The target was a DNA-binding transcriptional regulator of the AcrR family from Hyphomicrobiales, possibly a single domain of it: MSITTRRARSENKKTLLREESVRRLTASAVRLIVEKGYHASTLQEIADGAGLTKGAIFFYFDSKENLLLNILDRAEMEIVDTLIEHLDTLQTTAAEKIAAFFRFTSQQGISRPYELLCLIKMSIEGRNSTELADKRVYQIYERIRGKLEEIVREGKSTGEFAPSLPSSEFASVIIAMHDGMMLEWHRRGKDIDGKILVRTVWKTILNGVVVKQPTEDDRATGRN

The starting binder was a nanobody (VHH): EVQLVESGGGLVEAGGSLRLSCVASGLTFSRYDMAWFRQVPGQEREFVSHISVYGSIIYYADSVKGRFTISRDNAKNAMYLQMNELKPDDTAVYYCAAQRFRGGIITRPEEADFWGQGTQVTVSS

The two are predicted to dock like this:
């Protein structure tokens, strides 16, 4: 058998039904995890929110843990992989790459509002829930932090950022500011302009680290 | 053009081991769930094992659980099947299958988007 084989048209209809069912189950689960937590979200509630049965969850995922791992895998593939590919193709300054990080992730927060929040929620709740989910969340965040640290080191090597800037800690500051921004946006909803919030956050970060003529206070702190 | 190329098949005595490889090209490997199926002439393809895009979800058919181990290396665009304690009943053509990530486990042949050409495994008694 030398070629890729596609199935008959009736199998295509089954594939589309499966995709829709999986999509509805994962969307219901993500929303419930964000709203009330992983442990508090029952399989019955998830199925009800999707307009399906608990049997469908077992059929597609085999377990609640696999459903959660699937949600994390989807978030990594659709958000993190895409983000890293985007940043890797940019031919620009380190500061612009950091701005691009915030622009990309804010667009993801608009198009899929619960997925980033779910990742944040599971970074706390997952520590006590499942060893596999906790490990996956840690790996996802480490990929993001590692990429940001790489960008910070690039900016130091080109003189854009001060050589004394602690690269690892600053990468963590970027993540902390991003996650805090997403939580604030969620809390405020329509009471805050998300586009202005995003821009304010990354401009604040960059104004604190892009090399300028030092002031007397800057020299006194020993940090620039 | 998507290609899945299996290798590592052969003739082995019962109780022996083989390691199958599937190398993928023409697709973004990290965006595909992967699976192994096997087929005996005159029968439908039978599910063997599934591994998700980042390797976090692994599933085995009951007949191979504990004897076979699936793994993947996304940097090498490769999936592997370590087959231990082989039995004559494991004799089949083994196929690599890929499905673009949509969630769930690949357990039926119609769920695969792409197939390899297969590699023969023959277990003598």
């Amino acid at each position: 058998m030398s070629i890729t084989t596609r199935r008959a048209r009736s199998e295509n209809k089954k594939t589309l039904l499966r995709e829709e069912s999986v999509r509805r189950l994962t969307a219901s689960a993500v929303r419930l995890i964000v709203e009330k937590g992983y442990h508090a979200s029952t399989l019955q509630e998830i199925a009800d929110g999707a307009g399906l049965t608990k049997g469908a969850i077992f059929f597609y995922f085999d377990s609640k843990e696999n459903l959660l791992l699937n949600i994390l895998d989807r978030a990594e593939m659709e958000i993190v992989d895409t983000l890293i590919e985007h940043l890797d193709t940019l031919q620009t300054t380190a500061a612009e790459k950091i701005a691009a990080f915030f622009r990309f992730t804010s667009q993801q927060g608009i198009s899929r509002p619960y997925e980033l929040l779910c990742l944040i929620k599971m970074s706390i709740e997952g520590r006590n829930s499942t060893e596999l989910a906790d490990k996956r969340v840690y790996q996802i965040y480490e990929r993001i932090r590692g990429k940001l640290e790489e960008i910070v080191r690039e900016g130091k090597s080109t003189g854009e950022f001060a050589p004394s800037l602690p690269s690892s800690e600053f990468a963590s500051v970027i993540i902390a500011m991003h996650d805090g921004m997403m939580l604030e946006w969620h809390r405020r909803g329509k009471d805050i302009d998300g586009k202005i919030l995003v821009r304010t956050v990354w401009k604040t970060i960059l104004n604190g680290v892009v090399v300028k003529q030092p002031t007397e206070d800057d020299r006194a702190t020993g940090r620039n | 053009e998507v290609q899945l190329v299996e290798s590592g098949g052969g003739l082995v005595e019962a109780g022996g081991s083989l390691r199958l490889s599937c190398v993928a090209s023409g697709l973004t490997f990290s965006r595909y769930d992967m699976a192994w199926f096997r087929q005996v002439p005159g029968q439908e393809r039978e599910f063997v094992s599934h591994i998700s895009v980042y390797g976090s979800i692994i599933y085995y058919a009951d007949s191979v659980k504990g004897r076979f181990t699936i793994s993947r290396d996304n940097a090498k665009n490769a999936m592997y099947l370590q087959m231990n304690e082989l039995k004559p009943d494991d004799t089949a053509v083994y196929y690599c299958a890929a499905q673009r990530f949509r969630g769930g486990i690949i357990t039926r042949p119609e769920e695969a988007d792409f197939w390899g050409q297969g590699t023969q495994v023959t277990v003598s008694s």

Residues are numbered sequentially along each chain, without an antibody numbering scheme. Every structure and outcome here was computed, and none was measured.

The site was largely helical. On one side, the binder's CDR1 and CDR2 met target Met77 and the acidic Asp73, Glu76, Asp81 and Glu85. CDR3 extended from Asp73 and Arg74 to target Arg18, Glu19 and Tyr60.

## Step 1: R31T and S56E

With R31T and S56E installed, the binder was predicted to be far inferior to the starting design. Thr31 still touched target Met77 but lacked the arginine's salt bridge to Glu85, and binder Tyr54 lost its packing against Met77. Glu56 gave up the serine's hydrogen bond to target Asp73. Placing a carboxylate near that aspartate may have been costly, although the substitutions were not separated.

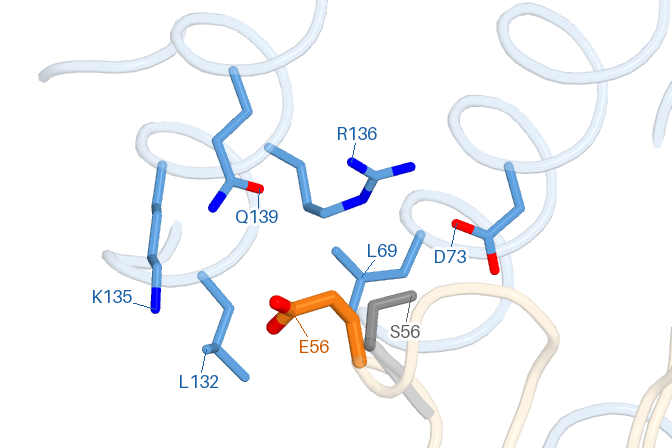
S56E near target Asp73 and Arg136, with the old side chain in gray, the new one in orange and target residues in blue. Each close-up shows one of several predicted models, with close polar atoms joined by dashes; a bond that most other predictions lack is treated as absent in the text.

## Step 2: G103N

For G103N, predicted binding was essentially unchanged. Gly103 had only grazed the target, whereas Asn103 lay against target Arg18 and Glu19 and hydrogen-bonded to Arg18 through its backbone. The added contacts brought no evident gain, and glycine stayed.

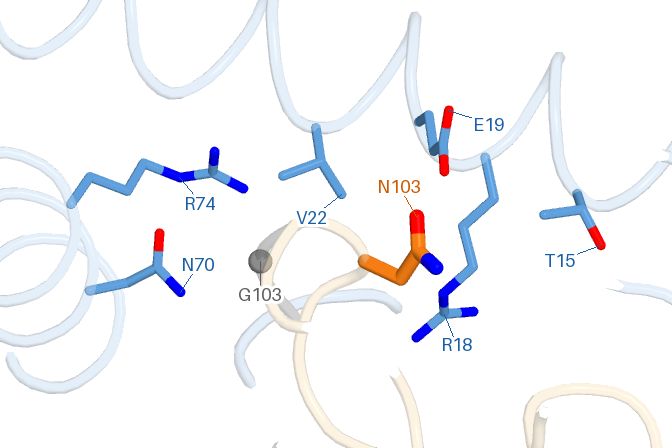
G103N with target Arg18, Glu19 and Val22.

## Step 3: F101P

F101P was predicted to be unfavorable for binding. The phenyl ring had covered target Asp73, Arg74 and Met77, while proline reached only Met77. Binder Arg31 and Val53 also lost packing, suggesting that the ring helped seat the neighboring loops.

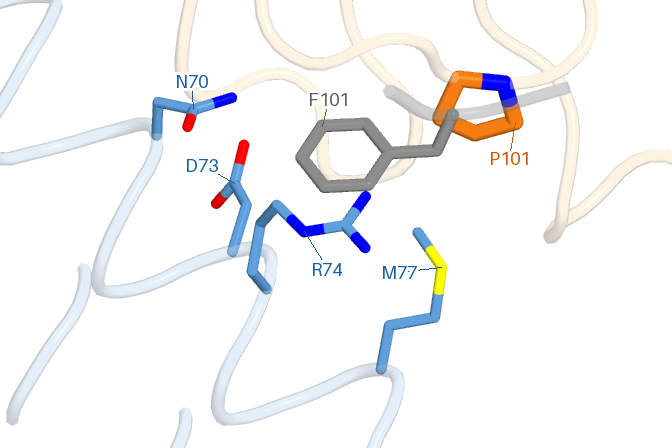
F101P with target Asp73, Arg74 and Met77.

## Step 4: E110D and E111L

When E110D and E111L were modeled, the complex was about as stable as before, and neither was retained. Position 110 lost a marginal contact with target Thr15. Leu111 replaced a salt bridge to target Arg18 with packing against it, so this charge pair appeared dispensable.

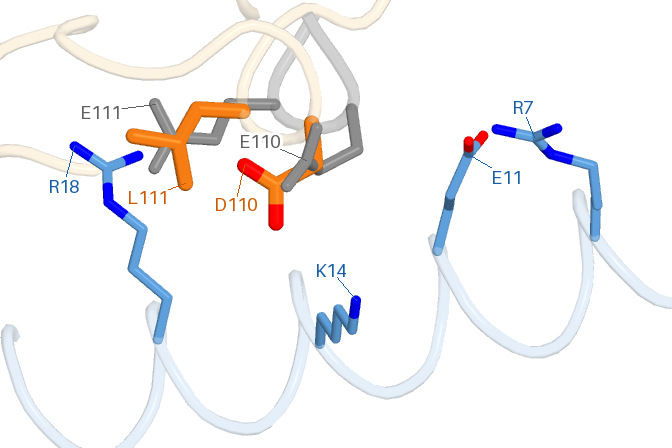
E110D and E111L near target Lys14 and Arg18.

## Step 5: Y54N

For Y54N, the computed verdict was strongly unfavorable. Tyr54 had nestled among target Asp73, Glu76, Met77, Asp81 and Arg136, hydrogen-bonding to Asp81 and the Met77 backbone. Asparagine formed hydrogen bonds to Asp73 and Glu76 instead, and binder Ser52 lost its bond to Asp73. The shorter side chain apparently could not replace tyrosine's combination of surface and reach.

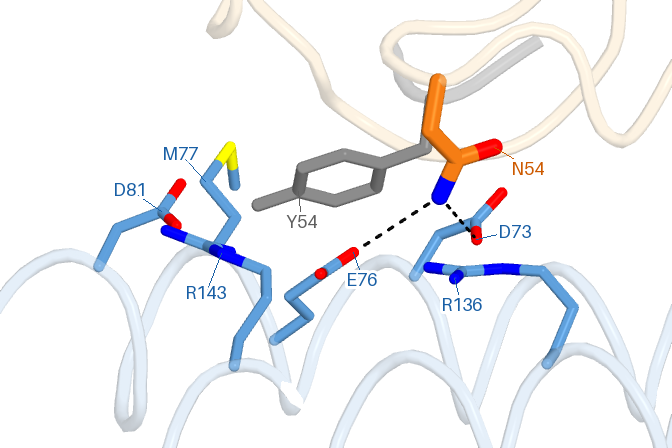
Y54N with target Asp73, Glu76, Met77 and Asp81.

## Step 6: R31S, I57W, R102E and G103P

Together, R31S, I57W, R102E and G103P made predicted binding far weaker. No reliable bound arrangement emerged, so the new contacts were unknown. Ile57 had rested on target Leu69 and Asn70, and Arg102 had paired with target Glu19. Crowding by tryptophan, charge repulsion and a backbone stiffened by proline were all possible causes.

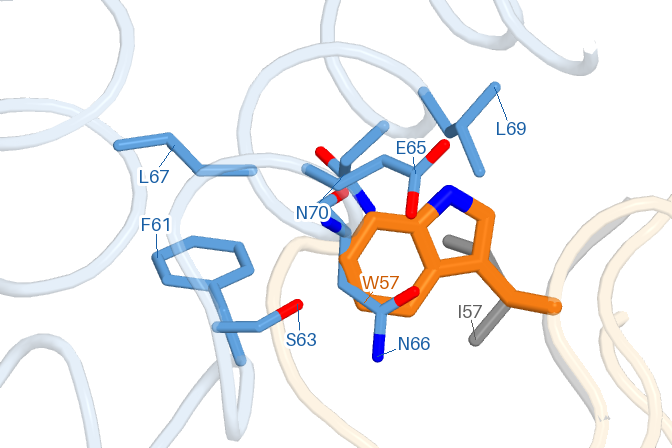
I57W laid onto the earlier design's pose, near target Asn66, Leu69 and Asn70.

## Step 7: Y54D and E111D

With Y54D and E111D, the binder was expected to be much poorer, and it could not be placed with confidence. Asp111 conserved the charge that had paired with target Arg18. Asp54 was the likelier liability, since it removed the ring and brought negative charge to an acidic patch.

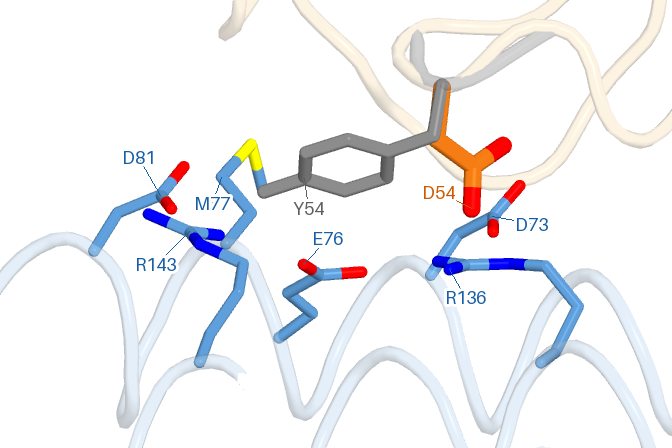
Y54D laid onto the earlier design's pose, near target Asp73, Glu76 and Asp81.

## Step 8: R31Y

R31Y left predicted binding level with the best design so far and was not kept. Tyrosine preserved the contact with target Met77 without the salt bridge to Glu85. That bridge therefore seemed an unlikely explanation, by itself, for the decline in step 1.

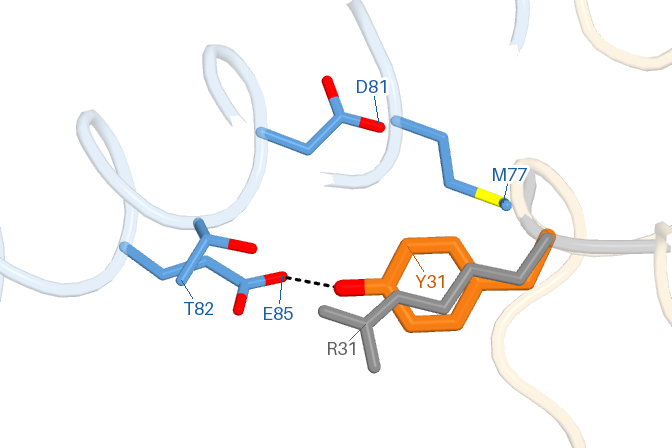
R31Y with target Met77 and Glu85.

## Step 9: S56T

S56T was neutral for predicted binding, and serine stayed. Threonine exchanged the hydrogen bond to target Asp73 for one to Arg136 and added packing against Leu69. A small hydroxyl side chain evidently had alternative partners here.

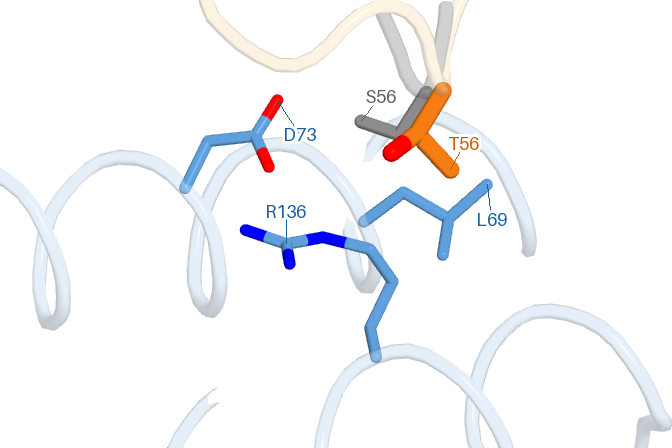
S56T with target Leu69, Asp73 and Arg136.

## Step 10: Y54R and F101W

When Y54R and F101W were modeled, the complex was destabilized. Arg54 formed salt bridges with target Glu76 and Asp81, but lost Met77 and approached the like charge of Arg143. Trp101 kept target Arg74 and Met77, while both it and binder Val53 lost Asp73. The new charge pairs apparently could not offset these combined changes.

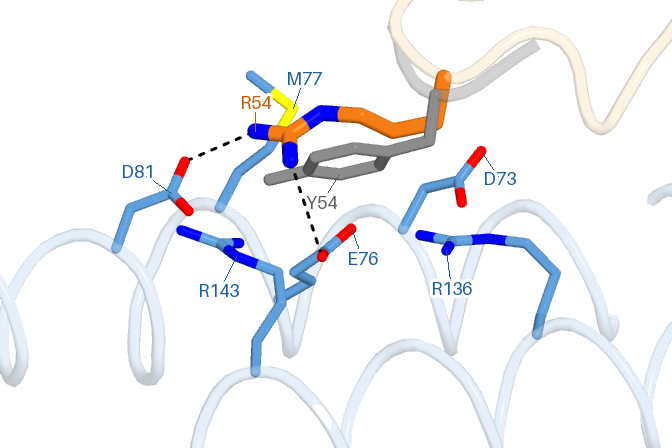
Y54R with target Glu76, Asp81 and Arg143.

## Step 11: V53I

The computed verdict on V53I was favorable, and this variant became the best design so far. Val53 in CDR2 had touched target Asp73, whereas the longer isoleucine rested on Met77. A nonpolar side chain was probably better matched to methionine than to a carboxylate.

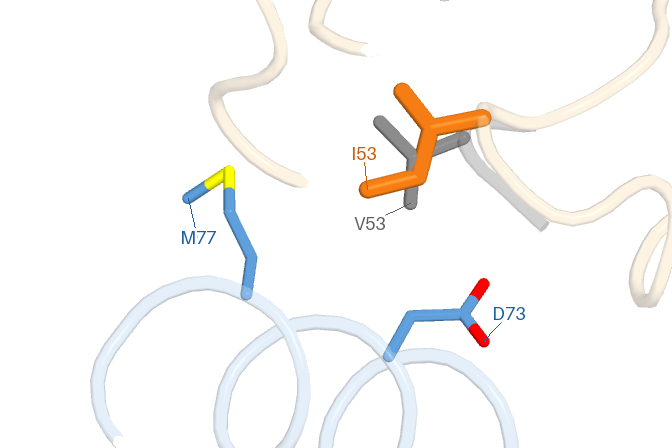
V53I with target Asp73 and Met77.

## Step 12: Y54W and Y59F

Y54W with Y59F made predicted binding far weaker. Binder position 59 kept its contact with target Asp62, and Ile57 gained one with Asn66. Trp54, however, held only target Glu76 and Arg136, losing the hydrogen bonds to Asp81 and the Met77 backbone. This pointed to position 54, where an aromatic ring alone seemed insufficient.

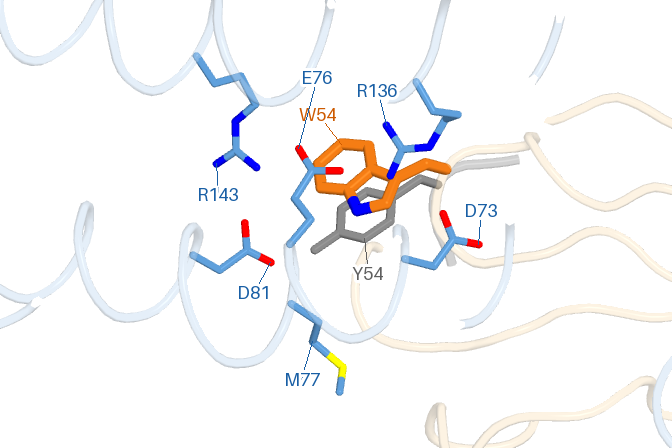
Y54W with target Glu76, Met77, Asp81 and Arg136.

## Step 13: I53L and Y59W

With I53L and Y59W installed, the binder was predicted to be roughly equivalent, and neither was adopted. Leu53 preserved the contact with target Met77 and added Asp73, while Trp59 lay against Asp62 as tyrosine had. Both positions appeared to tolerate a change of shape.

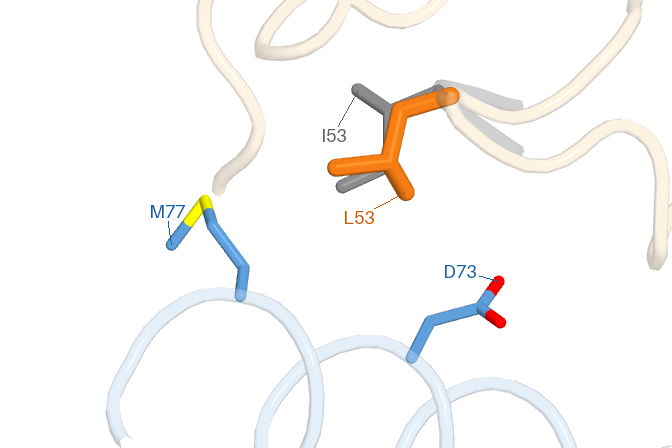
I53L with target Asp73 and Met77.

## Step 14: Y59N and E111F

For Y59N with E111F, predicted binding improved relative to the best design so far, and both were carried forward. Asn59 only brushed target Asp62 and Asn66, and binder Ile105 gained packing against Asn66. Phe111 traded the salt bridge for contact with target Arg18 and Phe59. An aromatic ring suits both an arginine and another ring, and Leu111 had not reached target Phe59. This was a plausible source of the gain, though E111F was never tested alone.

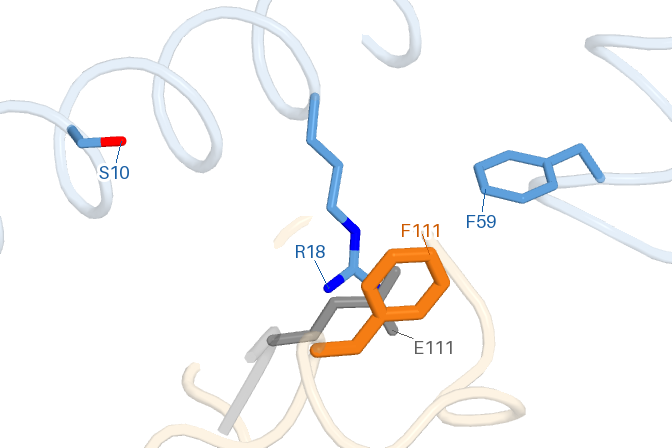
E111F with target Arg18 and Phe59.

## Step 15: Y54V and F101D

Y54V with F101D was highly unfavorable for predicted binding, and no dependable complex was obtained. The pair removed both rings that had covered target Asp73 and Met77. Valine could not reproduce tyrosine's hydrogen bonds, and Asp101 may have been repelled by Asp73.

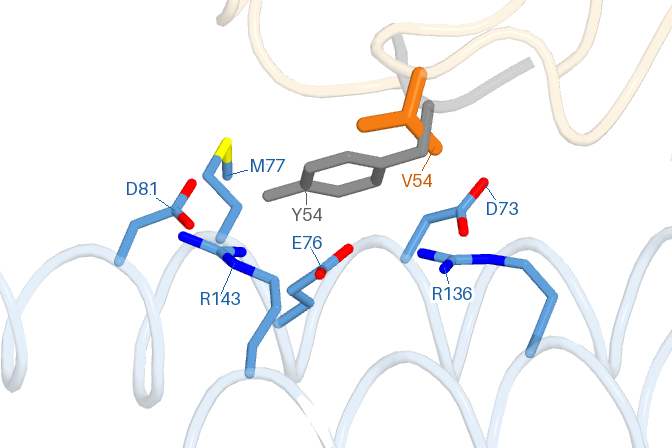
Y54V with target Asp73, Met77 and Asp81.

## Step 16: Y54P, Q99D, R102N and G104S

When Y54P, Q99D, R102N and G104S were modeled, the complex was severely destabilized and its geometry uncertain. Gln99 had hydrogen-bonded to target Arg18, Arg102 had paired with Glu19, and Gly104 had skimmed Tyr60, Phe61 and Asn70. Losing Tyr54 may have been enough, but the CDR3 substitutions could also have contributed.

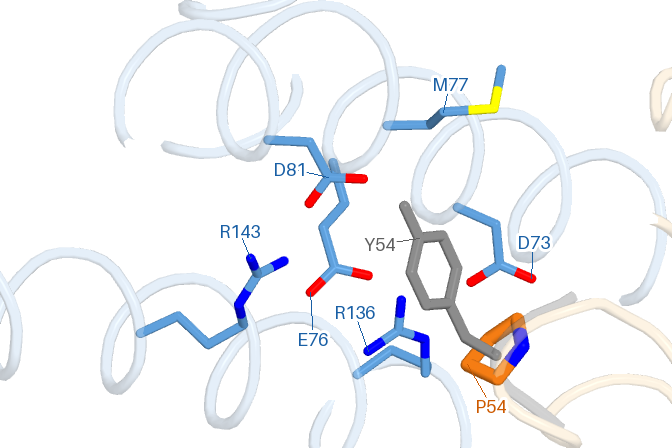
Y54P with target Glu76, Met77 and Asp81.

## Step 17: I53V, R102S, I105L and I106L

For I53V, R102S, I105L and I106L together, the computed verdict was favorable, and all were kept. The restored Val53 now touched target Met77 as well as Asp73. Ser102 hydrogen-bonded to target Glu19 in place of the salt bridge and lost the backbone bond to Arg74. Leu105 preserved the backbone pairing with target Tyr60 and the packing on Phe61 and Asn66, while position 106 still made no persistent contact.

Binder Gly103 gained a backbone hydrogen bond to target Arg18, and Phe111 reached Tyr60. CDR3 may thus have settled more closely, but no single substitution could be credited.

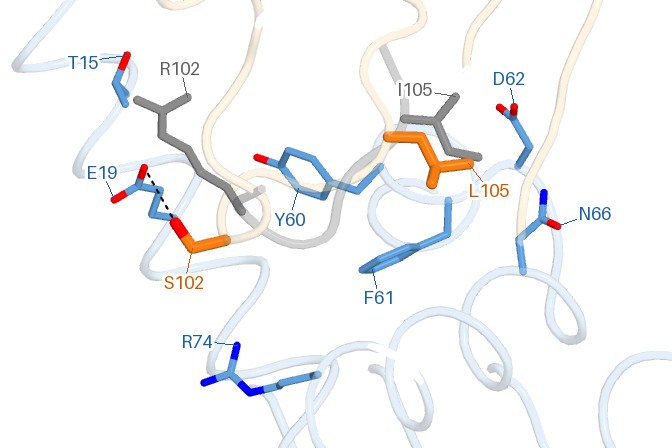
I105L and R102S with target Glu19, Tyr60, Phe61 and Asn66.

## Requirements of the site

Step 17 gave the best design overall, with a confidently modeled interface and predicted binding far better than at the start: EVQLVESGGGLVEAGGSLRLSCVASGLTFSRYDMAWFRQVPGQEREFVSHISVYGSIINYADSVKGRFTISRDNAKNAMYLQMNELKPDDTAVYYCAAQRFSGGLLTRPEFADFWGQGTQVTVSS

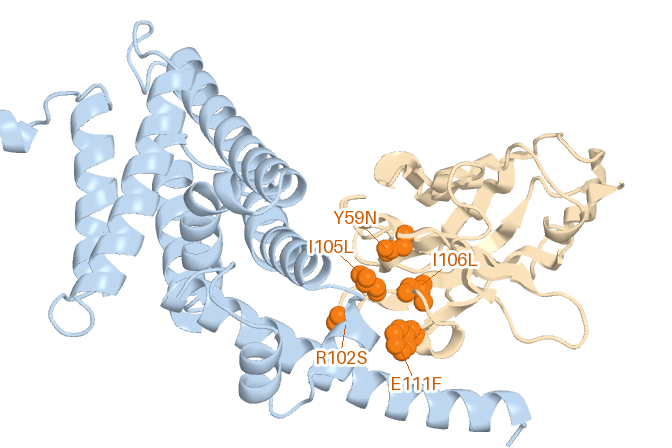
The final complex, with the target in pale blue, the binder in pale orange and side chains that differ from the start as orange spheres.

The predictions favored a core of binder Tyr54 and Phe101 over target Asp73 and Met77. Tyr54 combined ring packing with hydrogen bonds to Asp81 and the Met77 backbone, and every variant that replaced it or Phe101 fared worse. Around this core, they favored an aliphatic residue at binder position 53 reaching Met77 and a small hydroxyl side chain at 56, with Ile57 retained against target Leu69 and Asn70.

In CDR3, the preferred design had Ser102 bonded to target Glu19, Leu105 against Phe61 with its backbone paired to Tyr60, and Phe111 against Arg18, Phe59 and Tyr60. The original salt bridges from binder positions 31, 102 and 111 appeared replaceable, although Arg100 and Asp113 paired with target Glu19 and Arg18 in the final model. The predictions argued against disturbing Tyr54 or Phe101 and, more tentatively, against placing acidic side chains near target Asp73, Glu76 and Asp81.